# Antibody variants against peptidyl-prolyl cis-trans isomerase C

The target was peptidyl-prolyl cis-trans isomerase C, an enzyme that speeds the isomerization of peptide bonds preceding proline.

Target sequence: MSQISAQHILVDHEYEITDLLKKIEEGKTFEELARDYSNCPSGKDGGSLGSFGKGMMVKPFEQAAFALKVGEVSGAVRTQFGYHLIKRTA

Starting antibody Fv: VH: EVQLVQSGAEVKKPGSSVKVSCKASGGTVRSHISSWVRQAPGQGLEWMGGINSLFLSTNYAQKFQGRVTITADESTSTAYMELSSLRSEDTAVYYCAREDTGLRGVIIWGQGTLVTVSS VL: NFMLTQPHSVSESPGKTVTISCTRSSGSIGSDYIRWYQQRPGSAPTTVIYRDNKRPSGVPDRFSGSIDSSSNSASLTISGLKTEDEADYYCQSGDRSTYTWVFGGGTKLTVL

Backbone model:
Amino acid sequence: MSQISAQHILVDHEYEITDLLKKIEEGKTFEELARDYSNCPSGKDGGSLGSFGKGMMVKPFEQAAFALKVGEVSGAVRTQFGYHLIKRTA
Amino acid sequence: EVQLVQSGAEVKKPGSSVKVSCKASGGTVRSHISSWVRQAPGQGLEWMGGINSLFLSTNYAQKFQGRVTITADESTSTAYMELSSLRSEDTAVYYCAREDTGLRGVIIWGQGTLVTVSS
Amino acid sequence: NFMLTQPHSVSESPGKTVTISCTRSSGSIGSDYIRWYQQRPGSAPTTVIYRDNKRPSGVPDRFSGSIDSSSNSASLTISGLKTEDEADYYCQSGDRSTYTWVFGGGTKLTVL
Repeated sequence: MSQISAQHILVDHEYEITDLLKKIEEGKTFEELARDYSNCPSGKDGGSLGSFGKGMMVKPFEQAAFALKVGEVSGAVRTQFGYHLIKRTA
Repeated sequence: EVQLVQSGAEVKKPGSSVKVSCKASGGTVRSHISSWVRQAPGQGLEWMGGINSLFLSTNYAQKFQGRVTITADESTSTAYMELSSLRSEDTAVYYCAREDTGLRGVIIWGQGTLVTVSS
Repeated sequence: NFMLTQPHSVSESPGKTVTISCTRSSGSIGSDYIRWYQQRPGSAPTTVIYRDNKRPSGVPDRFSGSIDSSSNSASLTISGLKTEDEADYYCQSGDRSTYTWVFGGGTKLTVL
């Protein structure tokens, strides 16, 4: 499996990921939460990062993203940039 | 509170290289994007290239492809830009700029480094 | 692979309002966030607008940003002009998928 596609939301604190997951359970879309809450500029495009293969992202992000099934949303993923919520789209 | 501090001005001869540094200090910086921008006297801002530390990728403007190298040293919070085969039209102020993720995409600029290329 | 076009210069009197345009040549203006930078003579640029219409802490609320999809442009509006607003202003956009940046050509604002 050489490439996947994903979206993410980057926040400062792990509890913000828990709050985002709850909002998803309550019917908010990943895309609107990315626009409203993400610290990353990709938030404007619903958190889209496009396609990437192994070796193209920092290791914790890569490991979490490649472990997801298409459509699945991760738990909190820590990187040196803060905490990520990741959704695999392809 | 976070500052980007660049290395000092340099005078270089045509055909040589210059390496400018940019160090983050004065607080916590969570930056996955670091860019280099130059400004020739009386001219506008020109993007040279940048590093995306989340994507582990470096991209250069086509104009500088083959002459510019951008690197980062995470252990010292320092980014570098090296421009080779200097010519007189490379005389400019060189800026580093970093996206601070804790400020939701606000760009923080270094103070600039004047590089003068003359014989 | 697009350009951002700004007027070369604009001028207006103190207390008045000026709008600086930033028009994208191809692709949608809305495909990436627009930033606006102020640069006073001899100084580094500083961010006055990010995420299309947000102000960093310390930037006066007389600075505002907007997007017009129909004209494929962004605008910086400065109301209640002050002499200290005299500066060069640059818009910036890019391609989030490649993390490349594109600057507008810059606009010299004169406050007379």

The site on the target combined a hydrophobic patch (Leu49, Met57, Val58, Phe61, Phe81) with a more polar stretch from Arg35 to Asp45 that included Pro41 and Lys44. Numbering is sequential along each chain and follows no antibody scheme.

All structures and binding outcomes were computed, and none was measured. Each candidate was built on, and compared with, the best design so far, called the reference.

## Candidate 1

Two edits were paired: heavy-chain arginine 30 to serine and light-chain tyrosine 33 to isoleucine. The arginine had formed a salt bridge with target Asp12 and rested against Phe81, while the tyrosine had contacted target Pro41 and Lys44. In the calculations, the pair appeared to compromise binding and was dropped. The complex could not be modelled reliably, leaving the cause open.

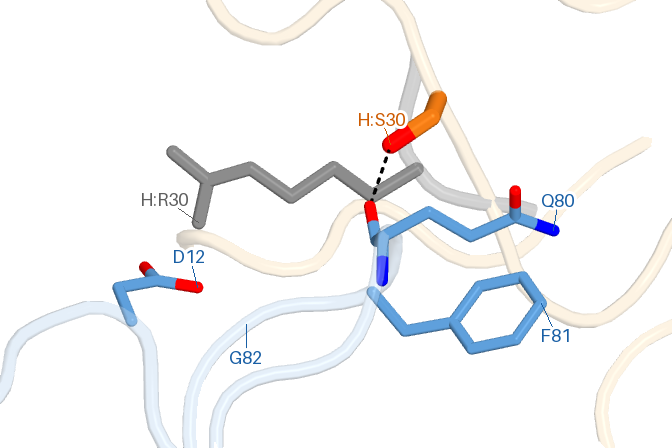
Heavy-chain arginine 30 (gray) to serine (orange), with target Asp12 and Phe81 in blue. The close-ups each come from a single predicted structure, whose polar contacts are dashed; some don't hold up in repeat predictions, and the text doesn't count them.

## Candidate 2

The edit was heavy-chain serine 53 to lysine, at a CDR-H2 position touching target Phe81. Relative to the reference, the predicted interaction was stronger, and the edit was kept. The lysine still met Phe81, while hydrogen bonds shifted elsewhere. Its longer chain may have covered the ring better.

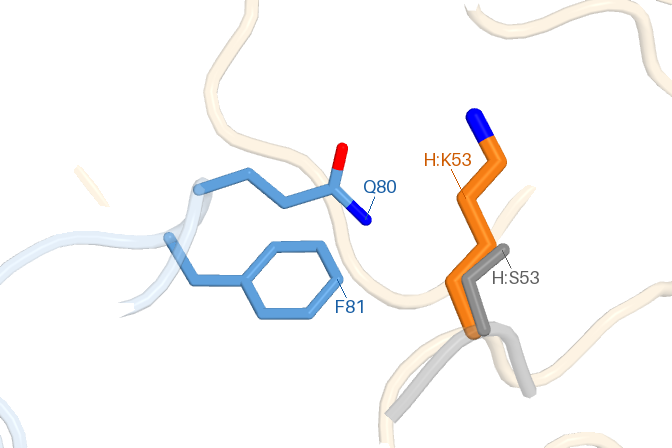
Heavy-chain serine 53 to lysine, near target Gln80 and Phe81.

## Candidate 3

Heavy-chain glutamate 99 to leucine altered a CDR-H3 residue lying against target Pro41. Carrying this edit, the antibody was expected to attach more firmly and became the reference. Leucine kept the contact, and heavy-chain Arg30 gained a hydrogen bond to the target's Asp12 backbone. Proline's nonpolar ring probably suited an uncharged neighbour better than a carboxylate.

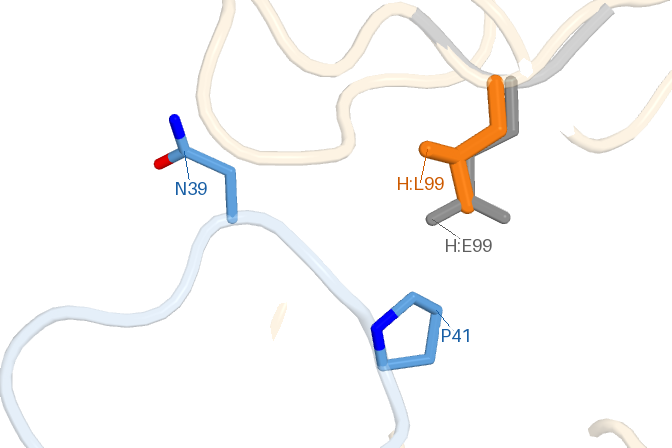
Heavy-chain glutamate 99 to leucine, near target Asn39 and Pro41.

## Candidate 4

Light-chain arginine 51 to leucine replaced a CDR-L2 residue hydrogen-bonded to the backbone of target Arg35. With leucine in place, predicted engagement was far worse, so arginine stayed. No dependable bound structure emerged, although leucine's inability to donate that bond offered a possible reason.

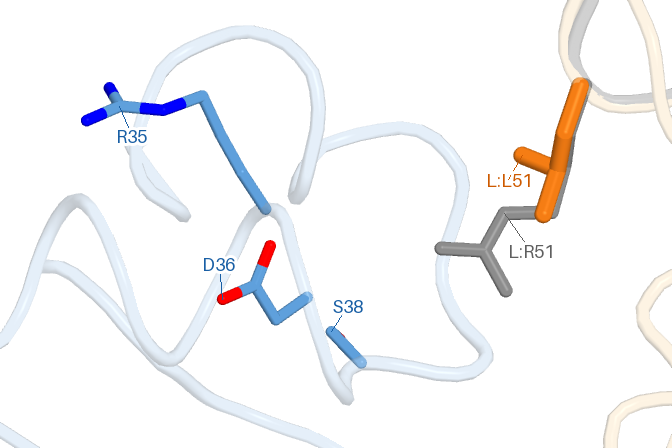
Light-chain arginine 51 to leucine, overlaid on the earlier design's pose, near target Arg35, Asp36 and Ser38.

## Candidate 5

Heavy-chain glycine 102 to arginine added a side chain where CDR-H3 grazed target Asp12. The edit appeared roughly neutral in the modelling and was not kept. Arginine likewise only brushed Asp12, forming no salt bridge despite the opposite charges.

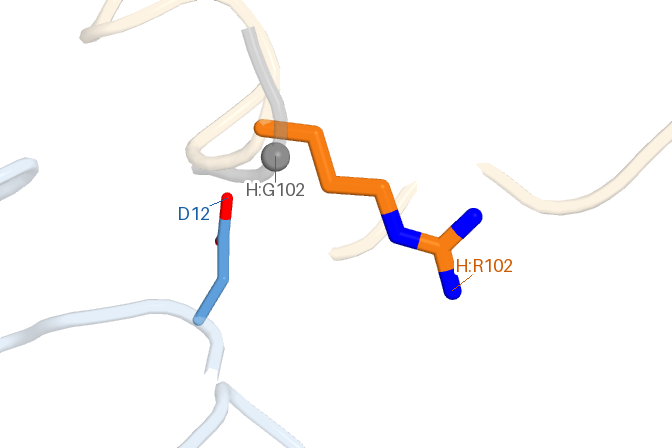
Heavy-chain glycine 102 to arginine, near target Asp12.

## Candidate 6

The light-chain edits were aspartate 32 to glutamine and tyrosine 33 to glutamine, both in CDR-L1. The aspartate's backbone had hydrogen-bonded to target Lys44, and the tyrosine had covered target Pro41 and Lys44. Together they made the computed interaction much weaker and were discarded. Both glutamines only skimmed the target, suggesting that the loop had lost its close fit.

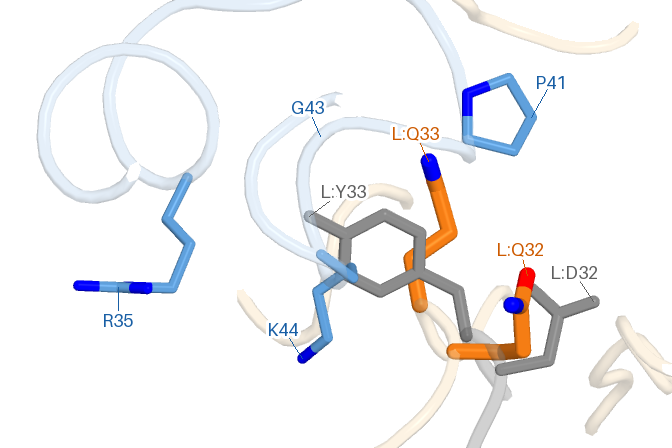
Light-chain aspartate 32 to glutamine and tyrosine 33 to glutamine, near target Pro41 and Lys44.

## Candidate 7

Heavy-chain leucine 54 to isoleucine reshaped a CDR-H2 residue nestled among target Met57, Phe61, Phe81 and His84. The antibody was predicted to attach less firmly, so leucine stayed. Isoleucine preserved the backbone hydrogen bond with target Val58 but packed only against Phe81. Branching nearer the backbone probably limited its reach into the pocket.

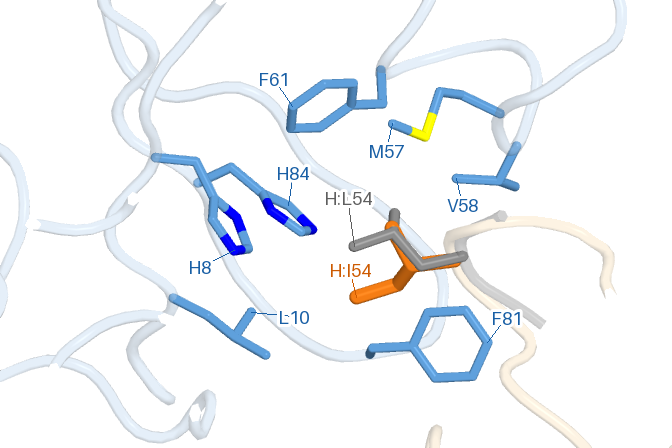
Heavy-chain leucine 54 to isoleucine, among target Met57, Phe61, Phe81 and His84.

## Candidate 8

The heavy-chain edits were histidine 32 to phenylalanine and leucine 54 to tryptophan. The histidine had touched target Cys40 and Phe81, and the leucine had occupied the hydrophobic pocket. With both in place, modelled engagement was worse, and neither was kept. Phenylalanine additionally reached target Pro41. Tryptophan touched more of the pocket but lost the backbone bond to target Val58. Its bulk may have displaced the loop, though the edits were not separated.

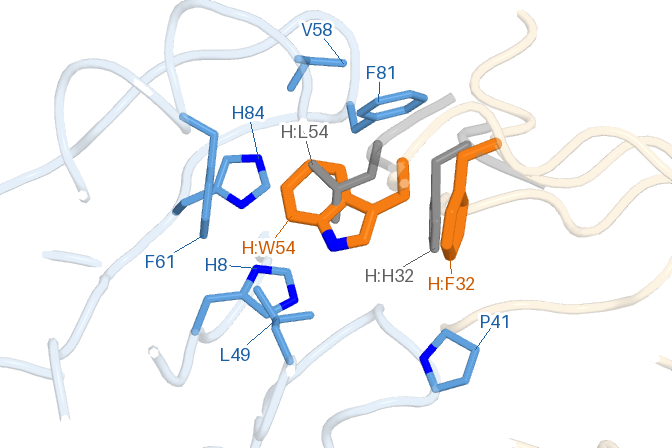
Heavy-chain histidine 32 to phenylalanine and leucine 54 to tryptophan, near target Pro41, Val58 and Phe81.

## Candidate 9

Heavy-chain arginine 30 to histidine accompanied light-chain isoleucine 29 to glutamate. The arginine had engaged target Asp12, Phe81 and Gly82, whereas the isoleucine had no consistent partner. Computationally, the pair appeared about neutral, and the reference stood. Histidine lost the Asp12 bonds but stayed against Phe81, while glutamate found no partner. Light-chain contacts around target Lys44 also rearranged, so gains and losses may have cancelled.

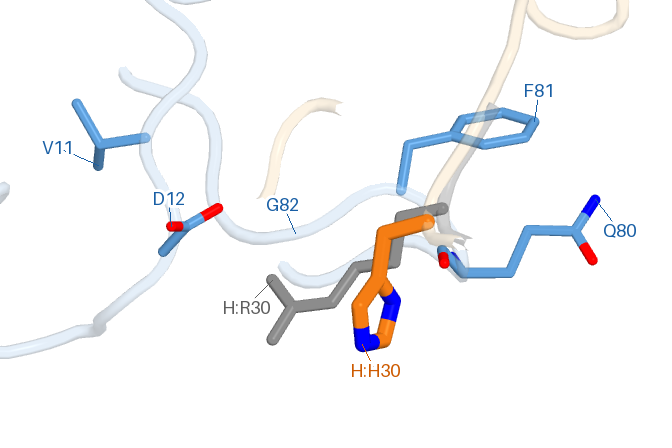
Heavy-chain arginine 30 to histidine, near target Asp12, Phe81 and Gly82.

## Candidate 10

The heavy-chain edits were serine 31 to glutamate and histidine 32 to phenylalanine, both in CDR-H1. The serine had grazed target Phe81, and the histidine had lain against target Cys40 and Phe81. Relative to the reference, the predicted interaction was stronger, and both were carried forward. Their partners were unchanged, while heavy-chain Leu54 gained contact with target Leu49. A less polar ring plausibly suited this surface, but the glutamate could also have contributed.

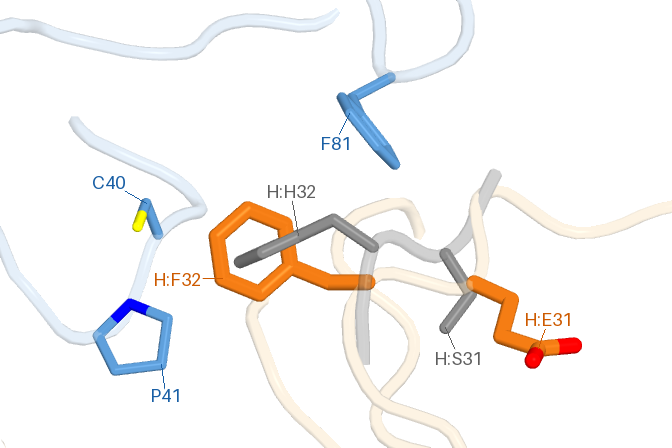
Heavy-chain serine 31 to glutamate and histidine 32 to phenylalanine, near target Cys40, Pro41 and Phe81.

## Candidate 11

Heavy-chain leucine 99 to tyrosine came with light-chain tyrosine 99 to phenylalanine. The old residues had rested on target Pro41 and brushed target Leu49, respectively. Carrying both edits, the antibody was expected to attach more firmly and became the reference. Heavy-chain Tyr99 kept the proline contact and hydrogen-bonded to the backbone of target Asn39, while light-chain Phe99 made no lasting contact. The added bond was a plausible cause, though neither edit was tested alone.

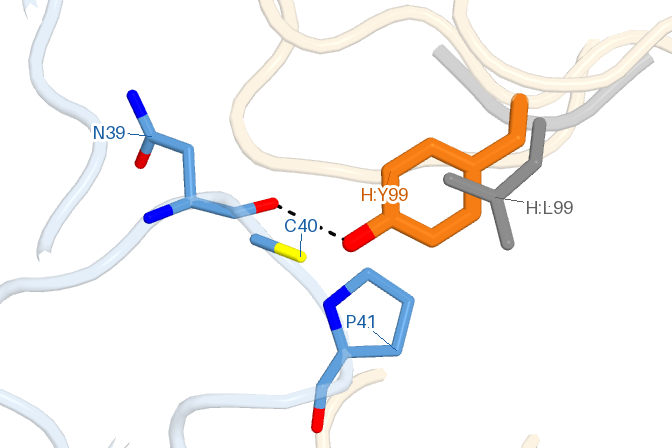
Heavy-chain leucine 99 to tyrosine, near target Asn39, Cys40 and Pro41.

## Candidate 12

Light-chain tyrosine 33 to glutamate replaced the ring covering target Pro41 and Lys44. With glutamate in place, predicted engagement was worse, so tyrosine stayed. Glutamate still touched Pro41 but neither packed against Lys44 nor formed a salt bridge with it. The position seemed to need a broad packing surface more than a complementary charge.

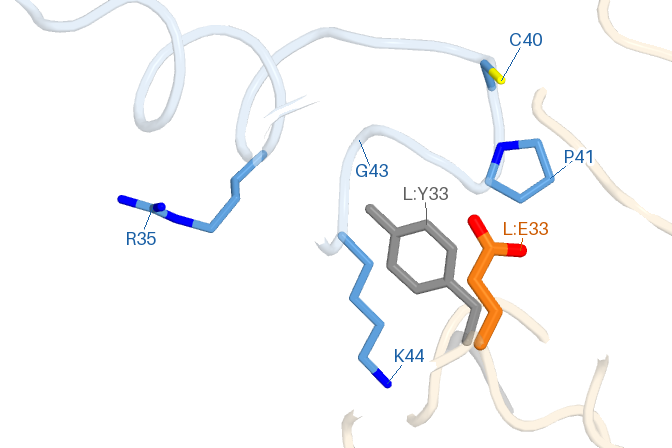
Light-chain tyrosine 33 to glutamate, near target Pro41 and Lys44.

## Candidate 13

The heavy-chain edits were glutamate 31 to serine and phenylalanine 32 to tyrosine. The glutamate had skimmed target Gln80 and Phe81, and the phenylalanine had met target Cys40, Pro41 and Phe81. In the calculations, the pair appeared to compromise binding and was dropped. Tyrosine kept the same partners and serine remained marginal, so the contacts did not explain the decline.

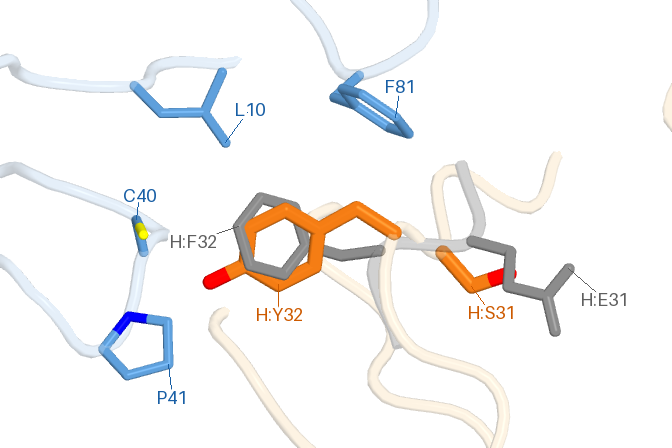
Heavy-chain glutamate 31 to serine and phenylalanine 32 to tyrosine, near target Cys40, Pro41 and Phe81.

## Candidate 14

The light-chain edits were tyrosine 33 to tryptophan and aspartate 52 to tryptophan. The tyrosine had covered target Pro41 and Lys44, and the aspartate had formed a salt bridge with that lysine. The computed interaction was far weaker, and the reference stood. Both tryptophans touched target Lys44, but the salt bridge and the backbone bond from light-chain Asp32 disappeared. Extra bulk apparently could not replace those polar contacts.

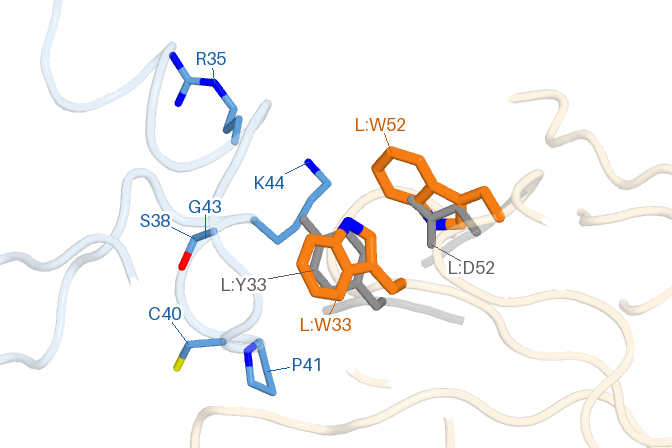
Light-chain tyrosine 33 to tryptophan and aspartate 52 to tryptophan, near target Cys40, Pro41 and Lys44.

## Candidate 15

Light-chain arginine 96 to alanine shortened a CDR-L3 residue that had touched target Pro41 and Ser42 and formed a salt bridge with Asp45. Carrying alanine, the antibody was predicted to attach much less firmly, so arginine stayed. Alanine made no persistent contact, and losing both charge pairing and packing probably explained the drop.

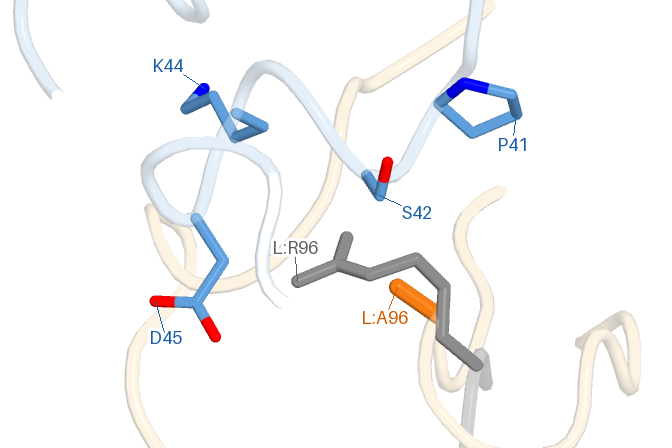
Light-chain arginine 96 to alanine, near target Pro41, Ser42 and Asp45.

## Candidate 16

Heavy-chain arginine 30 to asparagine replaced the residue bonded to target Asp12 and resting on Phe81. With asparagine in place, modelled engagement was worse, and the edit was dropped. Asparagine merely grazed target Gln80 and Phe81. Since histidine had kept the Phe81 packing in the roughly neutral candidate 9, that packing may have mattered more than the salt bridge.

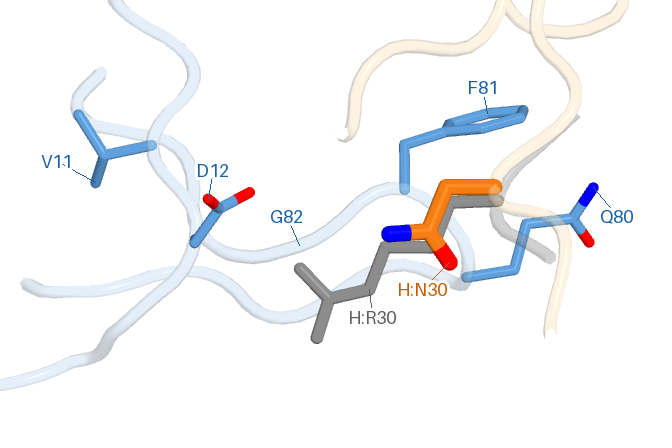
Heavy-chain arginine 30 to asparagine, near target Asp12, Gln80 and Phe81.

## Candidate 17

Heavy-chain tyrosine 99 to glutamate accompanied light-chain phenylalanine 99 to histidine. The tyrosine had engaged target Asn39 and Pro41, while the phenylalanine had no regular partner. In the modelling, the pair appeared to impair binding and was discarded. Glutamate lost the Asn39 bond and scarcely reached Pro41, and histidine found no partner. As candidate 3 had suggested, a carboxylate seemed poorly suited beside the proline.

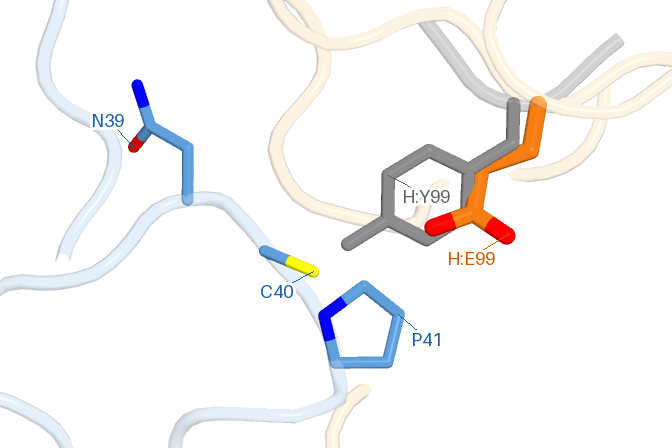
Heavy-chain tyrosine 99 to glutamate, near target Asn39, Cys40 and Pro41.

## Candidate 18

The heavy-chain edits were leucine 54 to isoleucine and tyrosine 99 to leucine. The old leucine had packed among target Met57, Phe61 and Phe81, and the tyrosine had engaged target Asn39 and Pro41. Relative to the reference, the predicted interaction was far weaker, and neither edit was kept. The Met57 and Phe61 contacts vanished along with the Asn39 bond, and the losses probably compounded.

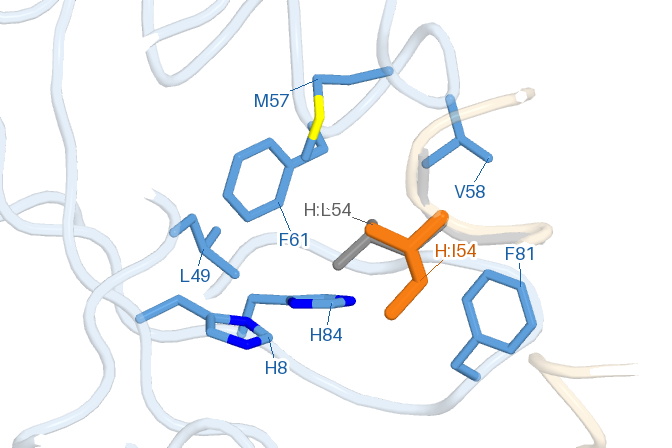
Heavy-chain leucine 54 to isoleucine, near target Met57, Val58, Phe61 and Phe81.

## The best design and what the target favored

Candidate 11 was the best overall, with predicted binding far better than the start's. It differed from the start in carrying heavy-chain Glu31, Phe32, Lys53 and Tyr99, plus light-chain Phe99.

Final antibody Fv: VH: EVQLVQSGAEVKKPGSSVKVSCKASGGTVREFISSWVRQAPGQGLEWMGGINKLFLSTNYAQKFQGRVTITADESTSTAYMELSSLRSEDTAVYYCARYDTGLRGVIIWGQGTLVTVSS VL: NFMLTQPHSVSESPGKTVTISCTRSSGSIGSDYIRWYQQRPGSAPTTVIYRDNKRPSGVPDRFSGSIDSSSNSASLTISGLKTEDEADYYCQSGDRSTFTWVFGGGTKLTVL

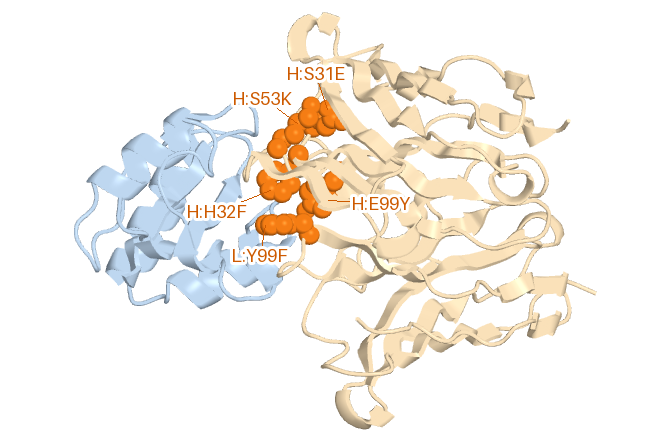
The final complex, with the target pale blue, the antibody pale orange and side chains that differ from the start as orange spheres.

On the hydrophobic patch, the predictions favored a close fit over sheer size. Heavy-chain Leu54 reached target Met57 and Phe61 while keeping its backbone bond to Val58, and heavy-chain Phe55 and Leu56, never varied, packed alongside. Around target Phe81, the preferred heavy-chain residues were Lys53, Phe32 (introduced with Glu31) and a residue at 30 able to pack against the ring, such as arginine.

On the polar stretch, the predictions favored uncharged side chains over target Pro41, notably heavy-chain Tyr99, which also bonded to the target backbone, and light-chain Tyr33. Around these, light-chain Arg96 and Asp52 supplied opposite charges for target Asp45 and Lys44. Light-chain Arg51 was strongly preferred to leucine, although it showed no steady contact in the final model.

The predictions argued against carboxylates beside target Pro41, isoleucine at heavy-chain position 54 and truncation of light-chain Arg96. On the less direct evidence of paired edits, they also disfavored tryptophans that gained surface at the cost of a hydrogen bond or salt bridge.